# A minibinder against a DUF6881 domain-containing protein

The starting design was a 63-residue minibinder that set two helices and nearby loops against a DUF6881 domain-containing protein from Actinomycetes. All structures and binding effects described here are computed predictions, not measurements.

Target sequence: MRYVKVAWIHDFSNEPVLYFSELDEGGYETRRVQIYRDGRAEWADEDFETGAVGLAEIPFPPVEEISIRGEFAAEEIGSEEFGRAWSEARSSS

Starting design: RFNRLYRIEASVGPKGISAQRFDYFMRRLEEAADQSNEELLDMAAIVILFNTGMLVRLVRLDQ

Predicted structure:
């Protein structure tokens, strides 16, 4: 499993600002957390999803390809950082 | 000198998306298409990865 964190940089008040993704060996997303500017979280896995969040239907490209034009800032993270985001999202939903 | 290879087809999917977010990403897709085919493909992937309420298809234009 790989874990990716992506910041979406914008000034909207009600759109996600942060994404946490768990990826399988093929780069397909298996779990996701979306964080909004007010701290609200939504999550999805292969069996269930909350709100408007769903899993990506294509494999993730390398993080440097996600970071195009500075609007999206992607980095690889550890399972510990993902696990905290996941637990918090599940607790607050 | 570059030739645009793709037309952008986009619509609101079953989960829905705000008009603000749809318009934002539609504009970003068109801006990327004006830069290069590679930038369009990269932006389309971003939209598909993170905006699951927006349906995006790139349709080839054979110049």
């Amino acid at each position: 499993m790989r874990y990716v964190k992506v910041a979406w940089i914008h000034d909207f008040s009600n759109e996600p600002v942060l994404y946490f993704s768990e990826l399988d060996e093929g780069g397909y997303e298996t779990r996701r957390v979306q964080i909004y500017r007010d701290g609200r979280a939504e999550w999805a896995d292969e069996d269930f999803e909350t709100g408007a969040v769903g899993l990506a239907e294509i494999p993730f490209p390398p993080v440097e390809e996600i970071s195009i034009r500075g609007e999206f800032a992607a980095e690889e993270i550890g399972s510990e950082e993902f696990g905290r985001a996941w637990s918090e999202a599940r607790s607050s939903s | 000198r570059f030739n645009r290879l793709y037309r952008i087809e986009a619509s609101v999917g079953p989960k829905g998306i705000s008009a603000q977010r749809f318009d934002y990403f539609m504009r970003r897709l068109e801006e990327a298409a004006d830069q290069s085919n590679e930038e369009l493909l990269d932006m389309a992937a971003i939209v598909i990865l993170f905006n699951t309420g927006m349906l995006v298809r790139l349709v080839r234009l054979d110049q």

On binder helix 1, R21, Y24 and F25 gathered around target W8, while R21 and R28 formed salt bridges with target E15 and E71, respectively. Helix 2 laid I46, I48, L49 and F50 across a hydrophobic surface including target I58, F60, I66 and F72. Each variant was built from and compared with the reference, the best design up to that point.

## The two helical faces

The F50Y variant was built from the starting design and was predicted to be the weaker binder. Binder F50 had nestled among target V6, Y19, F60 and I66. An added hydroxyl may have been awkward there in this background, but the variant could not be placed reliably.

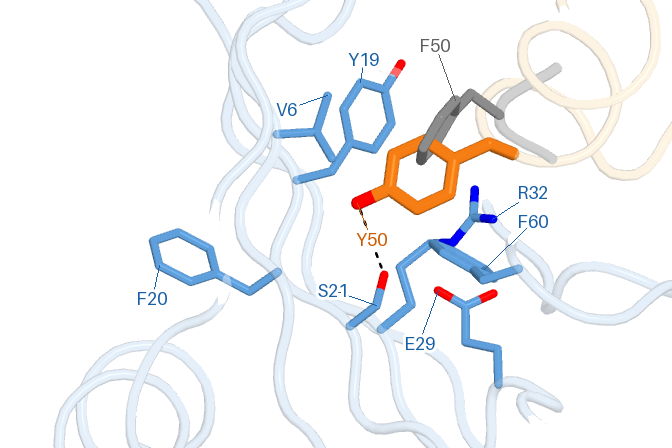
Binder edit F50Y near target V6, Y19 and F60, with the old side chain gray, the new one orange and target residues blue. These views use one predicted model apiece and draw its polar contacts as dashes; the text counts only contacts that most of the models share.

Together, S18K, R21F and A32W seemed to diminish predicted affinity sharply. Binder S18 and R21 had both made polar contacts with target E15, and phenylalanine cannot keep arginine's salt bridge. No dependable pose emerged, and the edits' effects could not be separated.

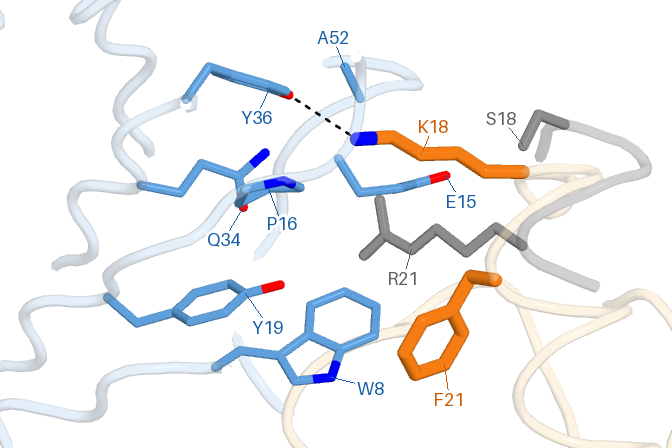
R21F and S18K near target W8, E15 and P16.

For F25M with F50D, the computed outcome was strongly negative for binding. Both binder rings had rested on hydrophobic residues, F25 on target W8 and F72. The new placement was uncertain, but losing both rings and bringing a charge into nonpolar surroundings was probably costly.

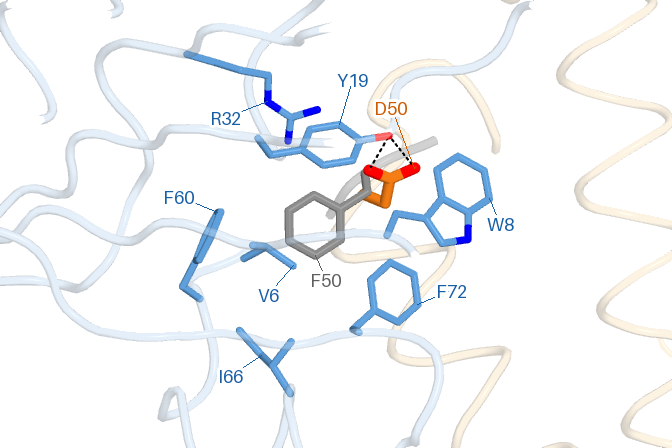
F50D among target V6, Y19, F60 and I66.

The A32Y, D42W and L49W variant showed greatly reduced binding in the model. Binder L49 had fitted against target I58, F60 and P61, and D42 against target I68, while A32 had no steady partner. Without a trustworthy pose, crowding by the larger rings remained a guess.

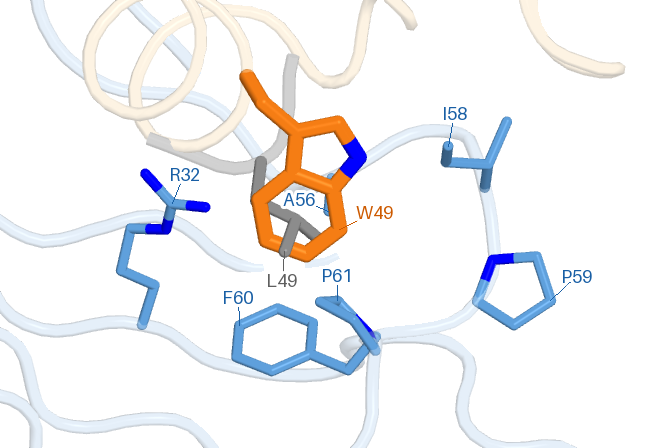
L49W beside target I58, F60 and P61.

The model suggested that A32L, E39Q and M43D left affinity far lower than before, and it gave no settled pose. Glutamine could not preserve binder E39's salt bridge with target R69, and aspartate at 43 may have been repelled by target E71, which methionine had only grazed.

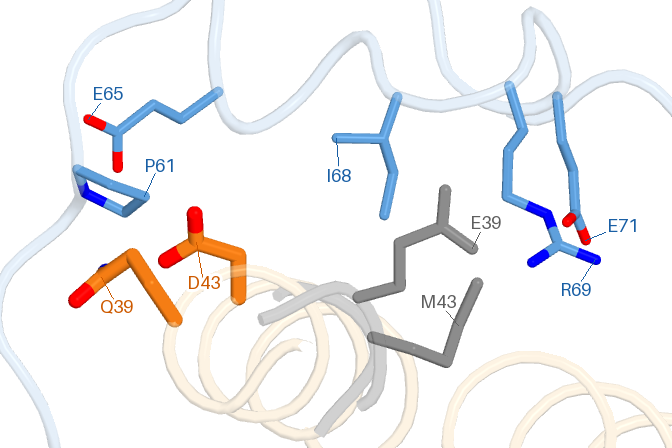
M43D and E39Q, laid onto the reference pose, near target I68, R69 and E71.

## The acidic rim and the aromatic patch

Versus the reference, D42K with T52P was predicted to bind far better. Binder D42 had sat near target E65, another negative charge. K42 instead packed against target E65 and I68 and hydrogen-bonded to the backbone of target S67. Binder P52 stayed against target G54 without threonine's hydrogen bond. Relief of repulsion was a plausible cause, although neither edit was tested alone. Both were carried forward.

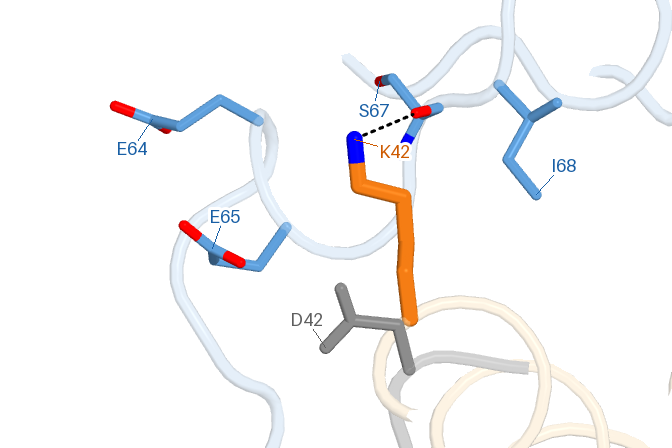
D42K beside target E65, S67 and I68.

The Y24R variant, built from this new reference, was a much weaker binder in the model. Arginine formed a salt bridge with target E71 and still touched target F12, but lost tyrosine's packing on target W8. The charge pair apparently could not replace the ring.

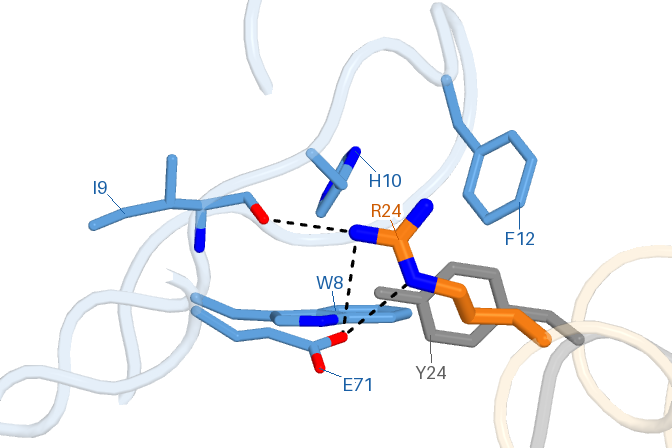
Y24R near target W8, F12 and E71.

S18N seemed to leave predicted affinity about intact. Binder S18 now only brushed target E15, and asparagine found no lasting partner, so little was probably at stake. The reference was kept.

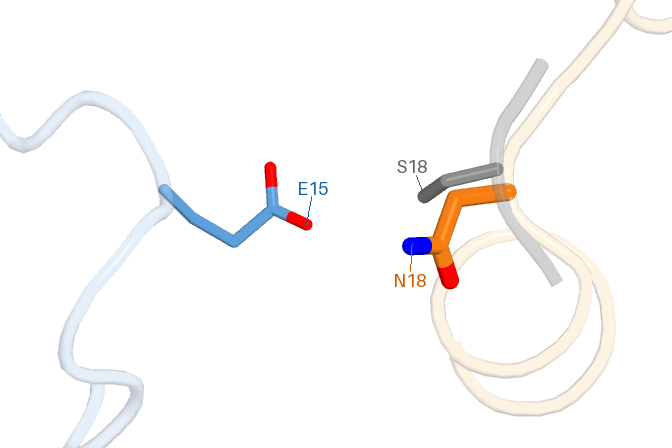
S18N beside target E15.

The computed effect of R21Q with R28E was strongly negative for binding. The binder arginines had paired with target E15 and E71. Neutralizing one and reversing the other presumably spoiled the match to this acidic surface, though no reliable pose was available to show it.

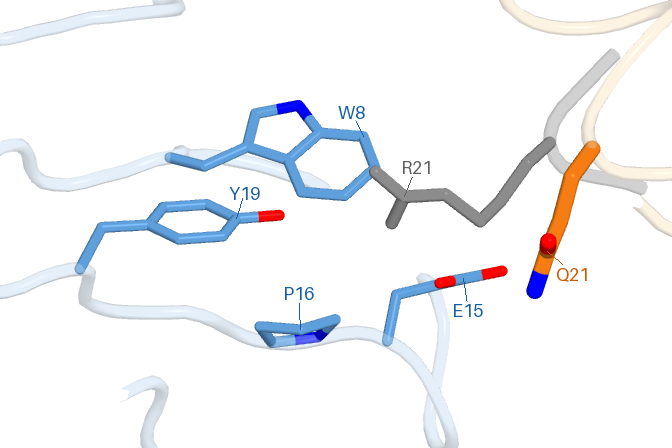
R21Q, laid onto the reference pose, near target W8, E15 and Y19.

The Y24M variant showed greatly reduced predicted binding. Methionine still touched target W8 and F12 but lost the hydrogen bond to target E71. Taken with Y24R, this suggested that the site favored tyrosine's combination of a flat ring and a polar tip.

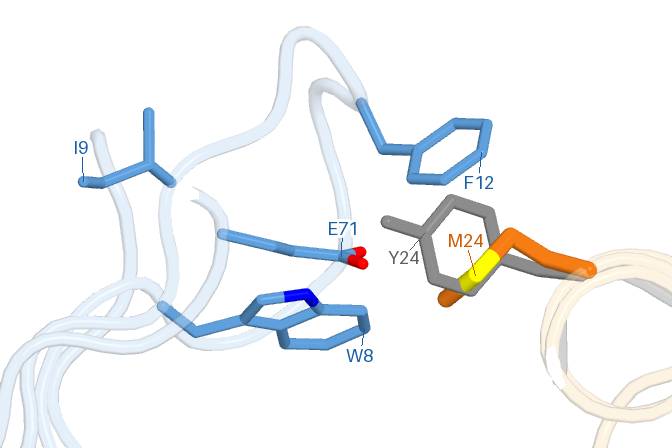
Y24M near target W8, F12 and E71.

## The end of helix 2 and the surrounding surface

The model suggested that F25Y, L49W and F50Q left affinity much lower. Binder Y25 lost contact with target F72, W49 reached target V6 and Y19 but left I58 and I66, and Q50 gave up target V6 and F60. New contacts, including a hydrogen bond from Q50 to target Y19, apparently did not make up for the original hydrophobic fit.

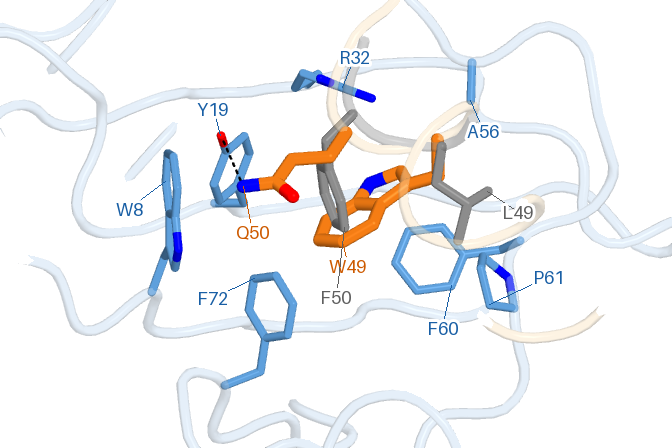
L49W and F50Q among target W8, Y19, F60 and P61.

Versus the reference, the R28K, F50Y and P52K variant was expected to bind better, and it became the new reference. Binder K28 and Y50 kept their predecessors' contacts, while K52 added salt bridges to target E49 and E57 and a hydrogen bond to the backbone of target L55. These may explain the gain, but no variant isolated them. F50Y, unfavorable alone in the starting design, was at least tolerated in this company.

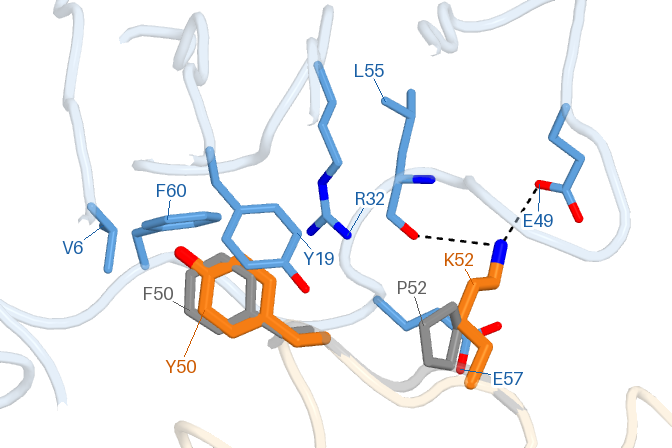
F50Y and P52K with target Y19, E49, L55, E57 and F60.

Q20L, Y24F and A32E together seemed to diminish modelled affinity severely, leaving the pose uncertain. Binder Q20 had hydrogen-bonded to target N14 and E15, and Y24 by now to target W8. Neither nonpolar side chain could do the same, which may have contributed.

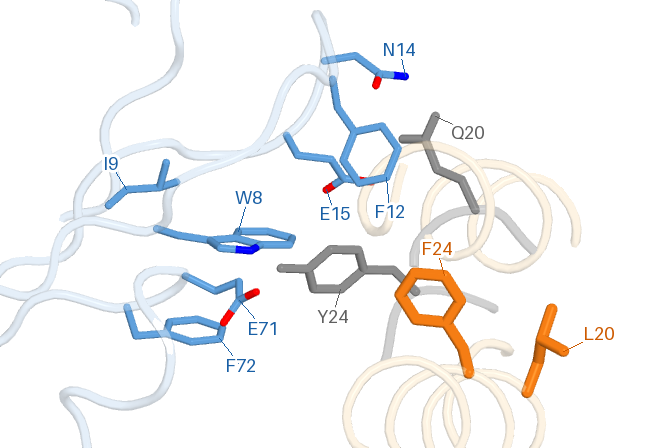
Y24F and Q20L, laid onto the reference pose, near target W8, F12, N14 and E15.

For I48R, the computed outcome was positive for binding, and the edit was carried forward. Arginine lay against target I58 just as isoleucine had, so the local contacts did not explain the gain. Extra positive charge may have suited the acidic target, and binder K42 also regained contacts with target S67 and I68.

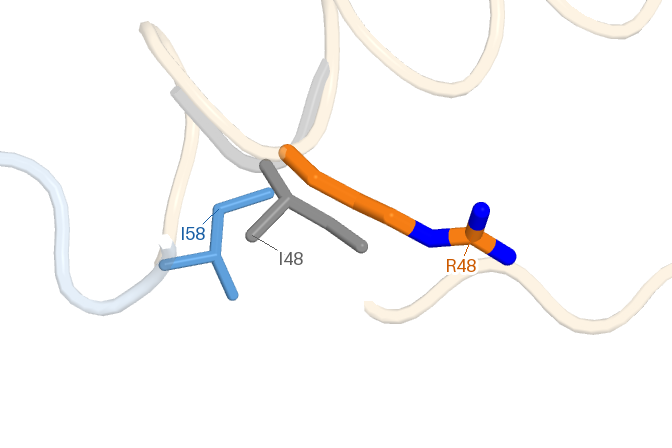
I48R beside target I58.

## The hydrophobic center and its charged flank

The K28E, L49A and Y50L variant showed far poorer predicted binding. Binder E28 paired with target R69 but faced the like charge of target E71. The smaller A49 lost target I58 and I66, and L50 lost target V6 and F60. Repulsion and thinner packing probably both mattered.

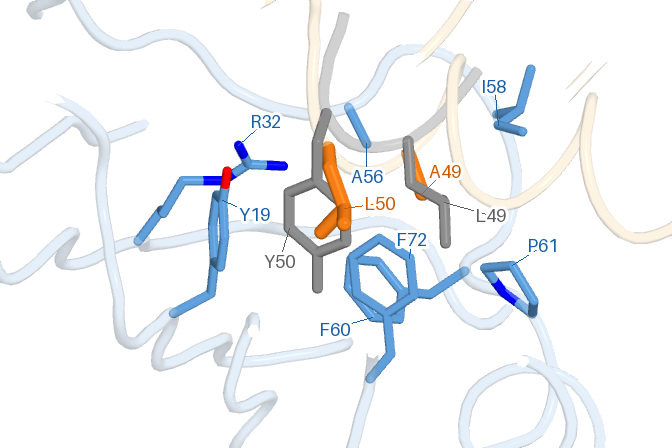
L49A and Y50L among target Y19, I58, F60 and F72.

The model suggested that L49A alone left affinity lower than before. Alanine kept the backbone hydrogen bond to target R32 and contact with target F60, but no longer reached target I58, P61 or I66. This pointed to a contribution from the leucine side chain itself.

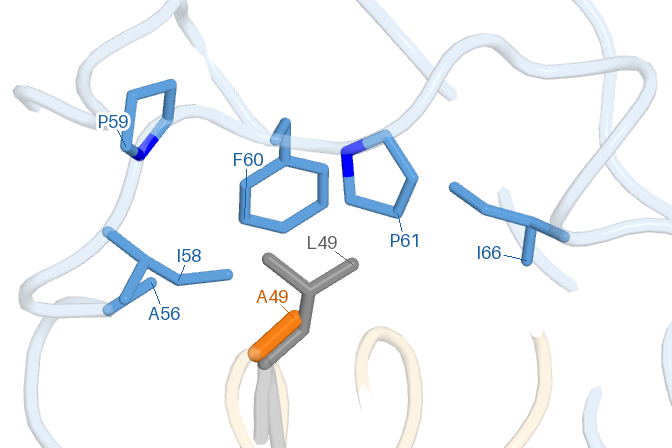
L49A near target I58, F60, P61 and I66.

Versus the reference, K28T with E39K was predicted to bind worse. Binder T28 leaned on target R69 and lacked the salt bridge to target E71, while K39 gave up only a faint contact with target I68. The missing bridge was the likelier cause, though it was not isolated.

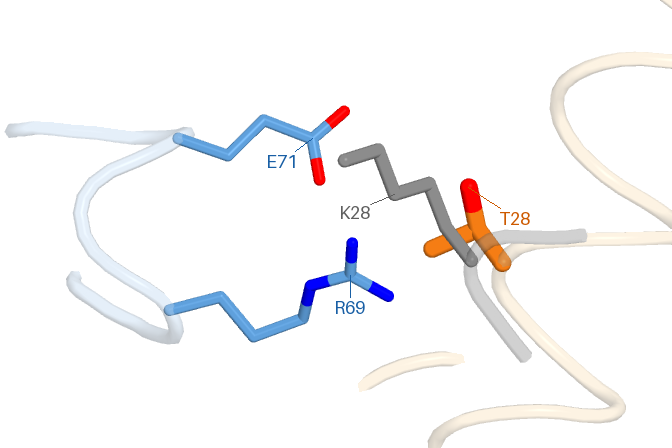
K28T near target R69 and E71.

## What the target wants from a binder

The best design overall was the I48R variant, which differed from the start by R28K, D42K, I48R, F50Y and T52K. It was predicted to bind far better than the start, with a confidently modelled interface.

Final design: RFNRLYRIEASVGPKGISAQRFDYFMRKLEEAADQSNEELLKMAAIVRLYNKGMLVRLVRLDQ

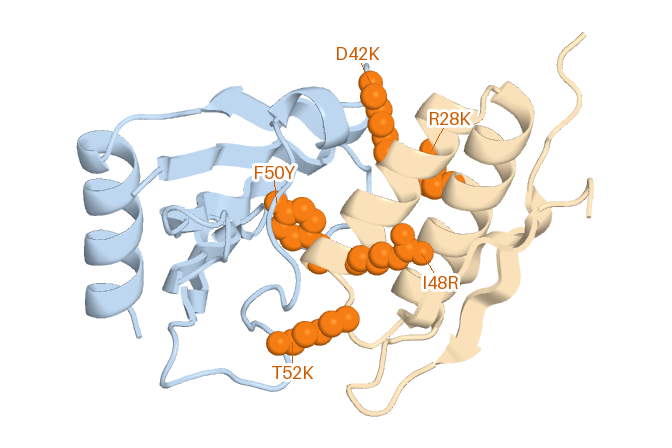
The final complex, with the target pale blue, the binder pale orange and side chains that differ from the start as orange spheres.

The predictions favored a hydrophobic center bordered by positive charge. In the center, they favored binder Y24 and F25 against target W8, I46 and L49 on the surface around target I66, and an aromatic ring at 50 against target V6, Y19 and F60. At the border, they favored binder Q20 and R21 by target E15, a basic residue at 28 for target E71, lysine at 42 by target E65, arginine at 48, and lysine at 52 for target E49 and E57. Several of these preferences rested on combined edits, and that for I46 on contacts alone.

The predictions argued against replacing binder Y24, shrinking L49 or enlarging it to tryptophan, removing the ring at 50, and placing acidic side chains beside the target's glutamates.